Designing a nanobody against a 3-hydroxyacyl-ACP dehydratase

An aspartate in a surface loop is the most distinctive residue of this site on the 3-hydroxyacyl-ACP dehydratase from Desulfuromonadales. It lies among polar and aromatic residues, near a helix that presents small alanine side chains. The binder is a nanobody of 119 residues. All structures and binding effects described here come from computation rather than from measurement.

Target sequence: MNRMRKAIIASAVGPVELAEGSGKQSFSFDETFLGFAGHFPGYPILPGVLQNLLAQVVSEQVISDPVEFRAIQRAKFSRQLRPGDQIEVEVICRDKEGALYCATKMRVGSEEASSFTLILEKKATT

Starting nanobody: EVQLVESGGGVVQPGGSLRLSCAASGSIDRIGTMAWYRQAPGKQRELVALIYRQGVSMSADSVKGRFTISRVNAKDTVYLQMNSLRPEDTALYYCYMFVLRPGSSEKYWGQGTLVTVSS

Folding the sequences together gives this model.
Amino acid sequence: MNRMRKAIIASAVGPVELAEGSGKQSFSFDETFLGFAGHFPGYPILPGVLQNLLAQVVSEQVISDPVEFRAIQRAKFSRQLRPGDQIEVEVICRDKEGALYCATKMRVGSEEASSFTLILEKKATT
Amino acid sequence: EVQLVESGGGVVQPGGSLRLSCAASGSIDRIGTMAWYRQAPGKQRELVALIYRQGVSMSADSVKGRFTISRVNAKDTVYLQMNSLRPEDTALYYCYMFVLRPGSSEKYWGQGTLVTVSS
């Protein structure tokens, strides 16, 4: 898990652009990216679970607290994300009843590739 | 414009060692992945080892324990320390770098440096 997060962070093309409750960051992966291993031979596609992790990495920068993944809602995947795509990840995070709801859109250029809402939970402080 | 300059290839006996190096020239914002590939005669080019900016690395199974990749970010340079060389390591070795840019990230390849392992 730490290795995958580090590989994702290394693939950011620039810093996150933060606004009130939201963040936007772009990533680009080549064929050597760890997340393509075995998915699929000859035709690498970024798996949905790593798209969720990408959104979580951006959301953590918006929230500024350690968080744990709980669930995904309303996932739509309309375009495969492939090596060479410049992927713009936009998250809008809201606090609801002690959970964090981070609505995510991922785009390549003007084309939406996926959307979903991450449900994250702040780690307990002691 | 980015150019990759490789060095360190040569002829060596089995069991010997070589150190390959590759430096990027030009104005470079950020290099995410640095890697070494190789291509033996009659075979397809294959990944030998890669290293991310933060130092996380991986190697092909065929070279694991014998080859070590490293990078010096301040010099935009990647190295491949090749130990316990075998005849099947004979190949043209290519430097590879993935340069991250807003709007368009680009791949760069060196011309290759020949490594020959023969008795």
């Amino acid at each position: 898990m730490n290795r995958m997060r580090k590989a994702i962070i290394a693939s950011a093309v620039g810093p996150v652009e933060l606004a009130e409750g939201s963040g936007k960051q772009s990533f680009s992966f080549d064929e050597t990216f760890l997340g393509f291993a075995g998915h699929f031979p000859g035709y690498p596609i970024l798996p949905g679970v790593l798209q969720n992790l990408l959104a979580q990495v951006v959301s953590e920068q918006v929230i500024s607290d350690p968080v744990e993944f709980r669930a995904i809602q309303r996932a739509k995947f309309s375009r495969q994300l492939r090596p060479g795509d410049q992927i713009e990840v936009e998250v809008i995070c809201r606090d609801k009843e002690g959970a964090l709801y981070c609505a995510t859109k991922m785009r390549v250029g003007s084309e939406e590739a996926s959307s979903f809402t991450l449900i994250l939970e702040k780690k307990a402080t002691t | 414009e980015v150019q990759l300059v490789e060095s360190g290839g040569g002829v060596v006996q089995p069991g010997g060692s070589l150190r390959l190096s590759c430096a990027a020239s030009g104005s470079i914002d950020r290099i995410g992945t640095m890697a070494w590939y190789r291509q033996a005669p009659g075979k397809q080019r294959e990944l030998v080892a890669l290293i991310y900016r933060q130092g996380v690395s991986m190697s092909a199974d065929s070279v694991k324990g014998r080859f070590t990749i490293s990078r010096v970010n301040a010099k935009d340079t990647v190295y491949l320390q090749m130990n316990s060389l075998r005849p099947e390591d004979t190949a043209l070795y290519y430097c590879y770098m993935f340069v991250l840019r807003p709007g368009s990230s680009e791949k760069y390849w060196g011309q290759g440096t020949l490594v020959t392992v023969s008795s």

Residues are numbered sequentially along each chain, without an antibody numbering scheme. At the start, the nanobody's CDR2 lies against Arg3, Lys6, Ala7 and Ala10 of the target helix and reaches Thr32 and Leu34. CDR3 covers the target from Ser28 to Glu31, including that aspartate, Asp30, and extends to Ser11 and Gln86. Mutations are always in the nanobody. Each mutant is built on and compared with the baseline, the best design so far.

The first mutant combines Y96W, F98L and S104N in CDR3. Tyr96 hydrogen-bonds to and lies against the target's Asp30, Phe98 rests on the target's Ser28, Phe29 and Asp30, and Ser104 grazes its Gln86. Predicted affinity falls, and the starting design stays. The mutant cannot be placed reliably on the target. Losing a hydroxyl and an aromatic ring beside Asp30 could be responsible, but the three mutations cannot be separated here.

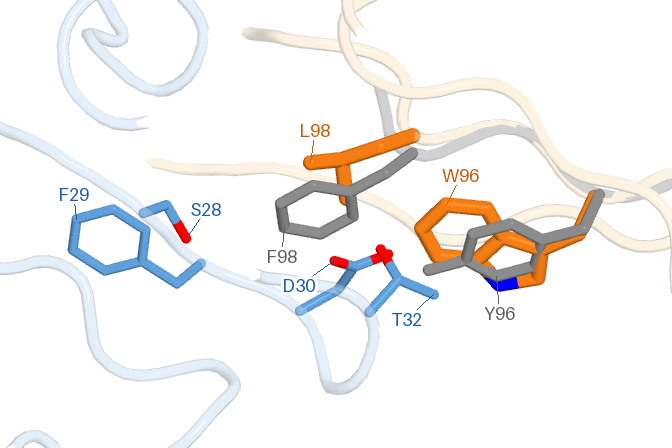
F98L and Y96W overlaid on the baseline pose near target Ser28, Phe29, Asp30 and Thr32, with old side chains gray, new ones orange and target residues blue. The close-ups each come from a single predicted structure, whose polar contacts are dashed; the text follows the consensus of the predictions, so the two can differ.

In CDR1, T33V replaces a threonine that only brushes the target's Asp30 and Thr32. Predicted binding is much stronger, and this mutant becomes the baseline. Val33 makes the same faint contacts, but the nanobody's Arg30 gains a hydrogen bond to the backbone of target Ala12. Valine resembles threonine in shape, with a methyl in place of the hydroxyl, so it may help indirectly by settling CDR1 into a better position.

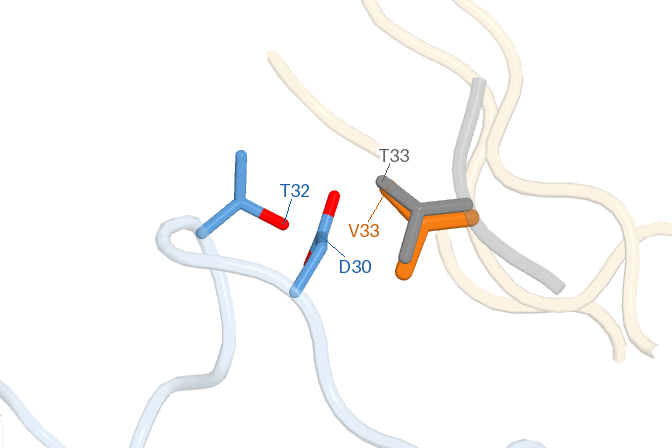
T33V beside target Asp30 and Thr32.

R30I changes that CDR1 arginine, which in the baseline hydrogen-bonds to the backbone of target Ile9 and Ala12. Predicted affinity falls sharply, so Arg30 is kept. Isoleucine makes only glancing contact with target Val13, and the nanobody's Val56 loses its packing against target Arg3. Arginine probably suits this spot because it can reach backbone carbonyls at the end of the helix and donate hydrogen bonds, which a hydrocarbon side chain cannot do.

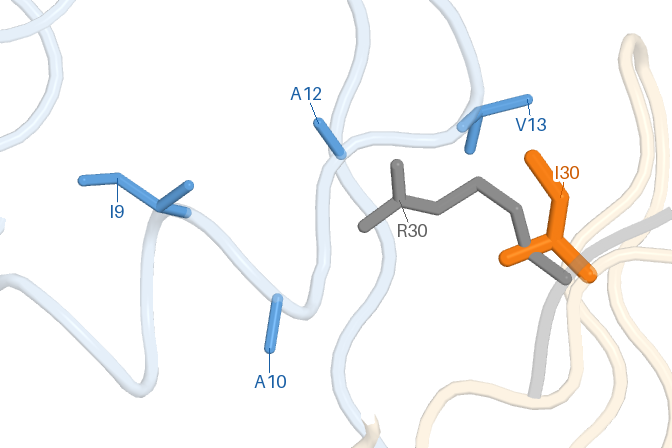
R30I near target Ile9, Ala10, Ala12 and Val13.

Another mutant joins G32V in CDR1 with R101Y and P102R in CDR3. Gly32 lightly touches target Ala10, the backbone of Arg101 hydrogen-bonds to target Gln86, and Pro102 sits against target Val13. The combination is predicted to impair binding severely and is dropped. No dependable bound structure emerges. Valine might crowd the helix, or the CDR3 changes might reshape their loop, but no single mutation can be blamed.

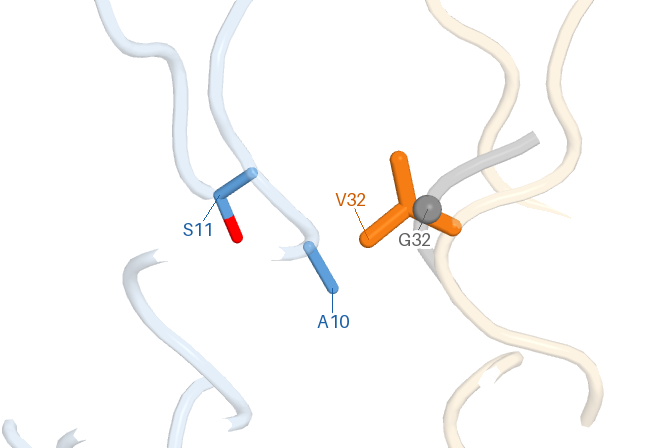
G32V next to target Ala10 and Ser11.

Y96G removes the CDR3 side chain that packs against and hydrogen-bonds to target Asp30. Predicted binding is far weaker, and the baseline stands. The binding position becomes uncertain. Glycine offers neither a ring to cover the aspartate nor a hydroxyl to meet its carboxylate, which is the likely cause.

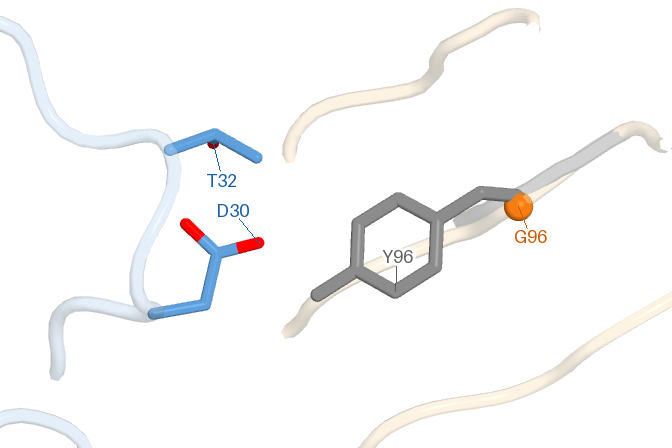
Y96G overlaid on the baseline pose, with target Asp30 and Thr32.

F98V puts a small branched side chain in place of the CDR3 ring lying across target Ser28, Phe29 and Asp30. Predicted affinity falls steeply, and Phe98 remains. Again there is no trustworthy model of the complex. Valine is hydrophobic too, so the result suggests that this position also needs reach and a broad surface.

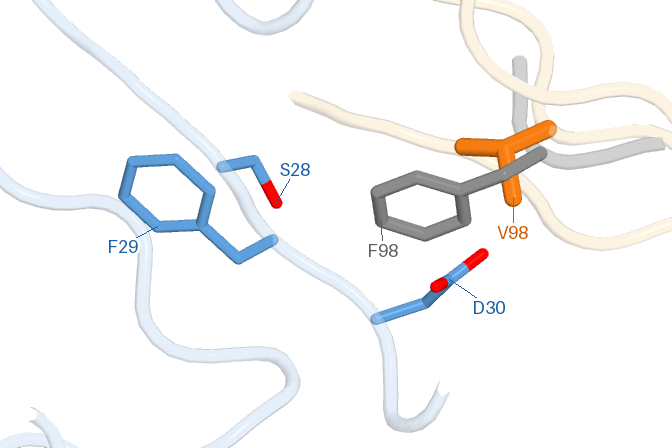
F98V against target Ser28, Phe29 and Asp30.

At the tip of CDR3, G103D replaces a glycine whose backbone hydrogen-bonds to target Gln86. Predicted binding is essentially unchanged, and the mutation is not adopted. Asp103 only skims Gln86, while the backbone of neighboring Pro102 takes up a hydrogen bond to it. The loop seems able to satisfy this glutamine in more than one way.

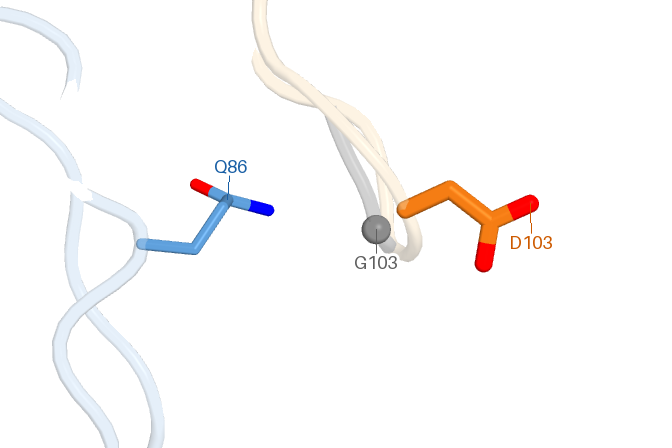
G103D beside target Gln86.

The next mutant carries V33T, F98Y and P102R. Val33 is in slight contact with target Asp30 and Thr32, Phe98 covers the target from Ser28 to Asp30, and Pro102 leans on target Val13. Together they are predicted to impair binding greatly, and none is kept. The complex cannot be modelled with confidence. Undoing the helpful T33V plausibly accounts for some of the loss, so this mutant does not show how Tyr98 or Arg102 would fare alone.

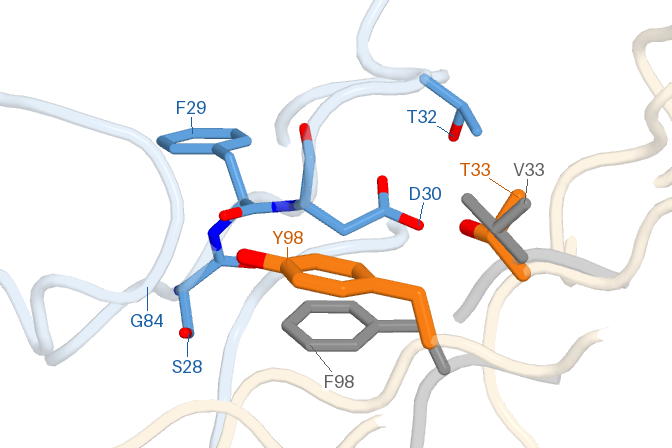
F98Y and V33T overlaid on the baseline pose, with target Ser28, Phe29, Asp30, Thr32 and Gly84.

F98N exchanges the ring over target Ser28, Phe29 and Asp30 for a short polar amide. Predicted affinity falls a long way, leaving the baseline in place. The mutant has no well-defined position on the target. Since nonpolar valine and polar asparagine both do badly, the missing aromatic surface is the simplest explanation.

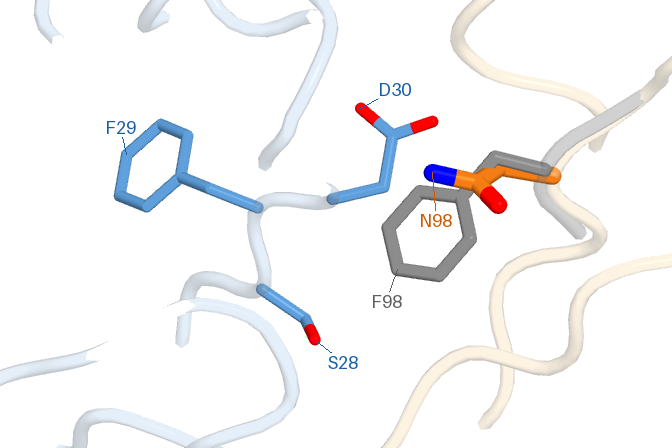
F98N overlaid on the baseline pose, with target Ser28, Phe29 and Asp30.

With Y96T, the tyrosine that covers and hydrogen-bonds to target Asp30 gives way to a smaller residue that also has a hydroxyl. Much weaker binding is predicted, so Tyr96 stays. No reliable contacts can be read from the model. Threonine holds its hydroxyl close to the backbone, probably too far from the aspartate, and it has no ring to pack with.

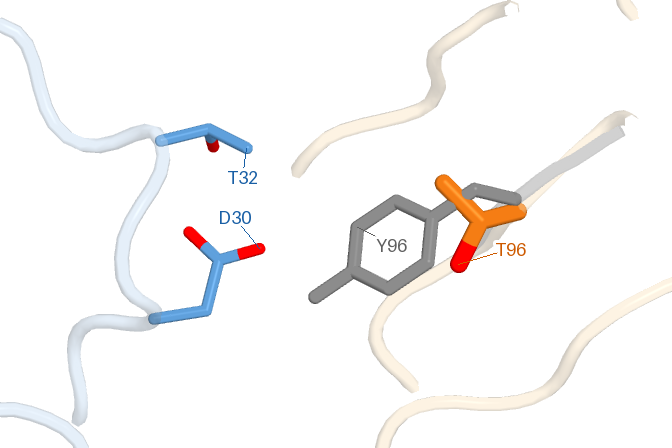
Y96T overlaid on the baseline pose, with target Asp30 and Thr32.

S104N now appears on its own, at a CDR3 serine that has only marginal contact with target Gln86. Predicted affinity holds about level, and the serine is retained. The backbone of Asn104 gains a hydrogen bond to Gln86, while the nanobody's Tyr52 loses one to the backbone of target Thr32, and the two may cancel. This hints that the first mutant suffered from its changes at 96 and 98, although it had a different baseline.

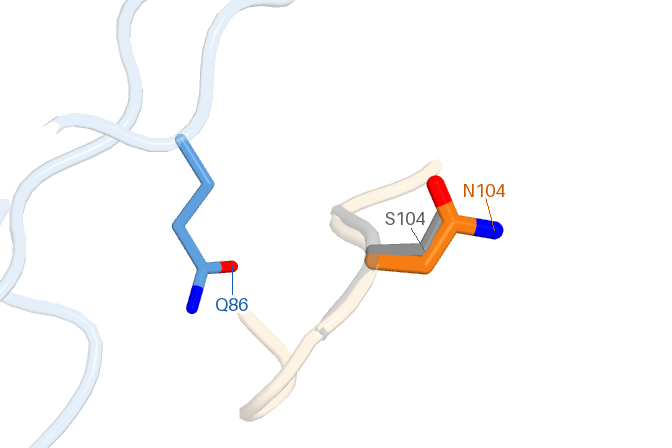
S104N beside target Gln86.

In CDR2, Q54N shortens a glutamine that packs against target Lys6, Ile9 and Ala10 and hydrogen-bonds to the Ala10 backbone. This is predicted to improve binding, and Asn54 joins Val33 in the baseline. The asparagine still touches Ala10, but its hydrogen bond goes to the backbone of Lys6, one helical turn earlier. The nanobody's Tyr52 loses its hydrogen bonds to the backbone of target Thr32 and Leu34, along with its packing on Leu34. A shorter, less flexible amide may fit the helix better, but the contacts alone do not explain the gain.

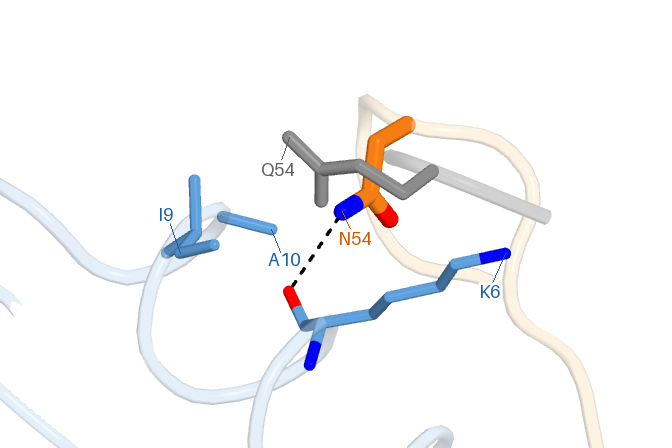
Q54N against target Lys6, Ile9 and Ala10.

F98W enlarges the CDR3 ring that rests on target Ser28, Phe29 and Asp30. Predicted binding stays about the same, and the baseline keeps Phe98. Tryptophan preserves that packing, extends it to target Gly84 and hydrogen-bonds to the backbone of Ser28, while the nanobody's Asn54 loses its packing on target Ala10. The site evidently has room for a larger ring, though added contacts need not raise predicted affinity.

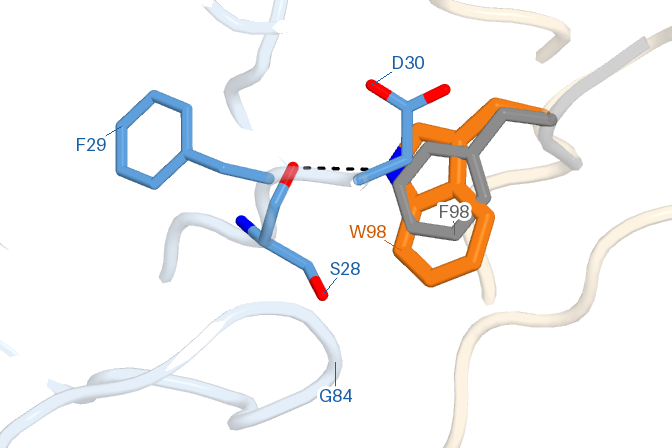
F98W with target Ser28, Phe29, Asp30 and Gly84.

R53T alters a CDR2 arginine that lies against target Ala10. Predicted affinity falls markedly, and Arg53 is kept. The bound arrangement is too uncertain to interpret. The arginine's long hydrocarbon stem may cover the alanine in a way threonine cannot, though this modest contact hardly explains so large a loss.

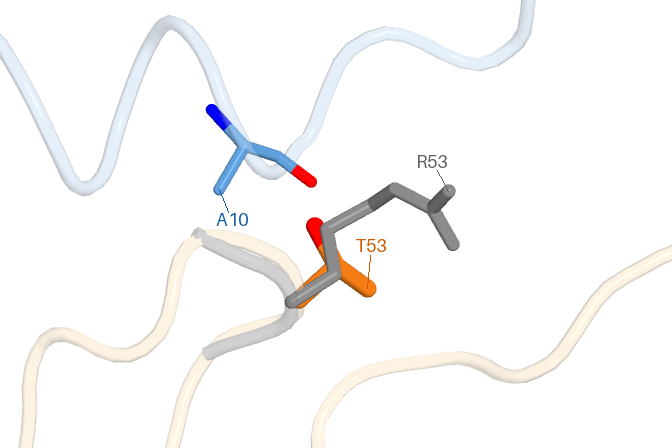
R53T overlaid on the baseline pose, with target Ala10.

A further mutant combines F98W, P102E and G103P in CDR3. Phe98 spans target Ser28 to Asp30, Pro102 just reaches target Val13 and Gln86, and the Gly103 backbone hydrogen-bonds to Gln86. Predicted binding is stronger, and all three are carried forward. Trp98 repeats its contacts with the target, including Gly84 and the Ser28 backbone. Glu102 packs against Val13, and Pro103 only grazes Gln86, which gains a hydrogen bond from the backbone of the nanobody's Ser105. In CDR2, Val56 regains its packing on target Arg3, while Asn54 loses that on Ala10. Because F98W alone made little difference, the gain probably needs one or both of the other mutations, perhaps through a reshaped, stiffer loop tip.

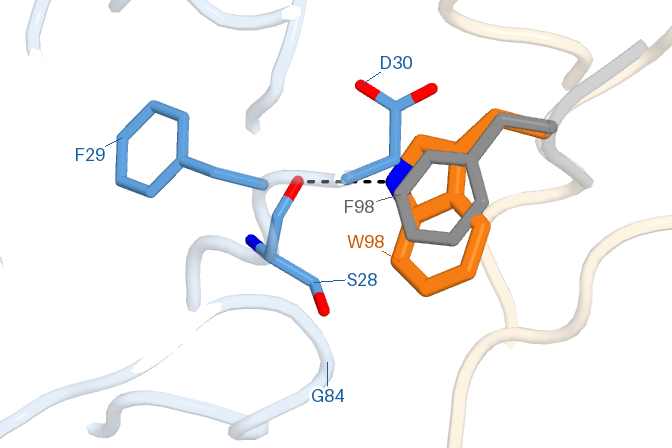
The F98W mutation of this mutant, with target Ser28, Phe29, Asp30 and Gly84.

The best design overall therefore carries T33V, Q54N, F98W, P102E and G103P. Its interface is modelled with confidence, and its predicted binding is far stronger than that of the starting nanobody.

Final nanobody: EVQLVESGGGVVQPGGSLRLSCAASGSIDRIGVMAWYRQAPGKQRELVALIYRNGVSMSADSVKGRFTISRVNAKDTVYLQMNSLRPEDTALYYCYMWVLREPSSEKYWGQGTLVTVSS

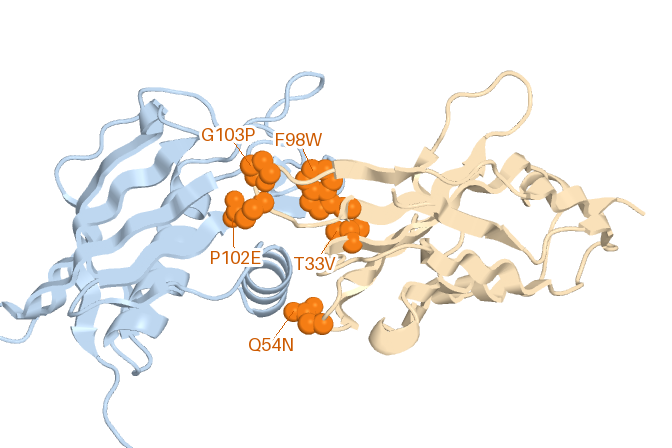
The whole final complex, with the target pale blue, the nanobody pale orange and the side chains that differ from the start as orange spheres.

For this target, the predictions favor two aromatic residues in CDR3 over the loop around Asp30: tyrosine at 96 to hydrogen-bond to the aspartate, and phenylalanine or tryptophan at 98 to cover Ser28 through Asp30. In CDR1, they favor valine over threonine at 33, and arginine at 30 to reach the target backbone at Ala12. Against the target helix, they favor arginine at 53 and asparagine over glutamine at 54. The nanobody's Leu50, Tyr52, Val56, Ser57, Met58 and Leu100 also contact the target, and its Lys107 forms a salt bridge with target Glu31, but these positions are untested.

The CDR3 tip near target Gln86 appears more tolerant, and the predictions favor Glu102 and Pro103 as a set with Trp98. They argue against small side chains at 96 or 98, and against replacing the nanobody's Arg30 with isoleucine or its Arg53 with threonine.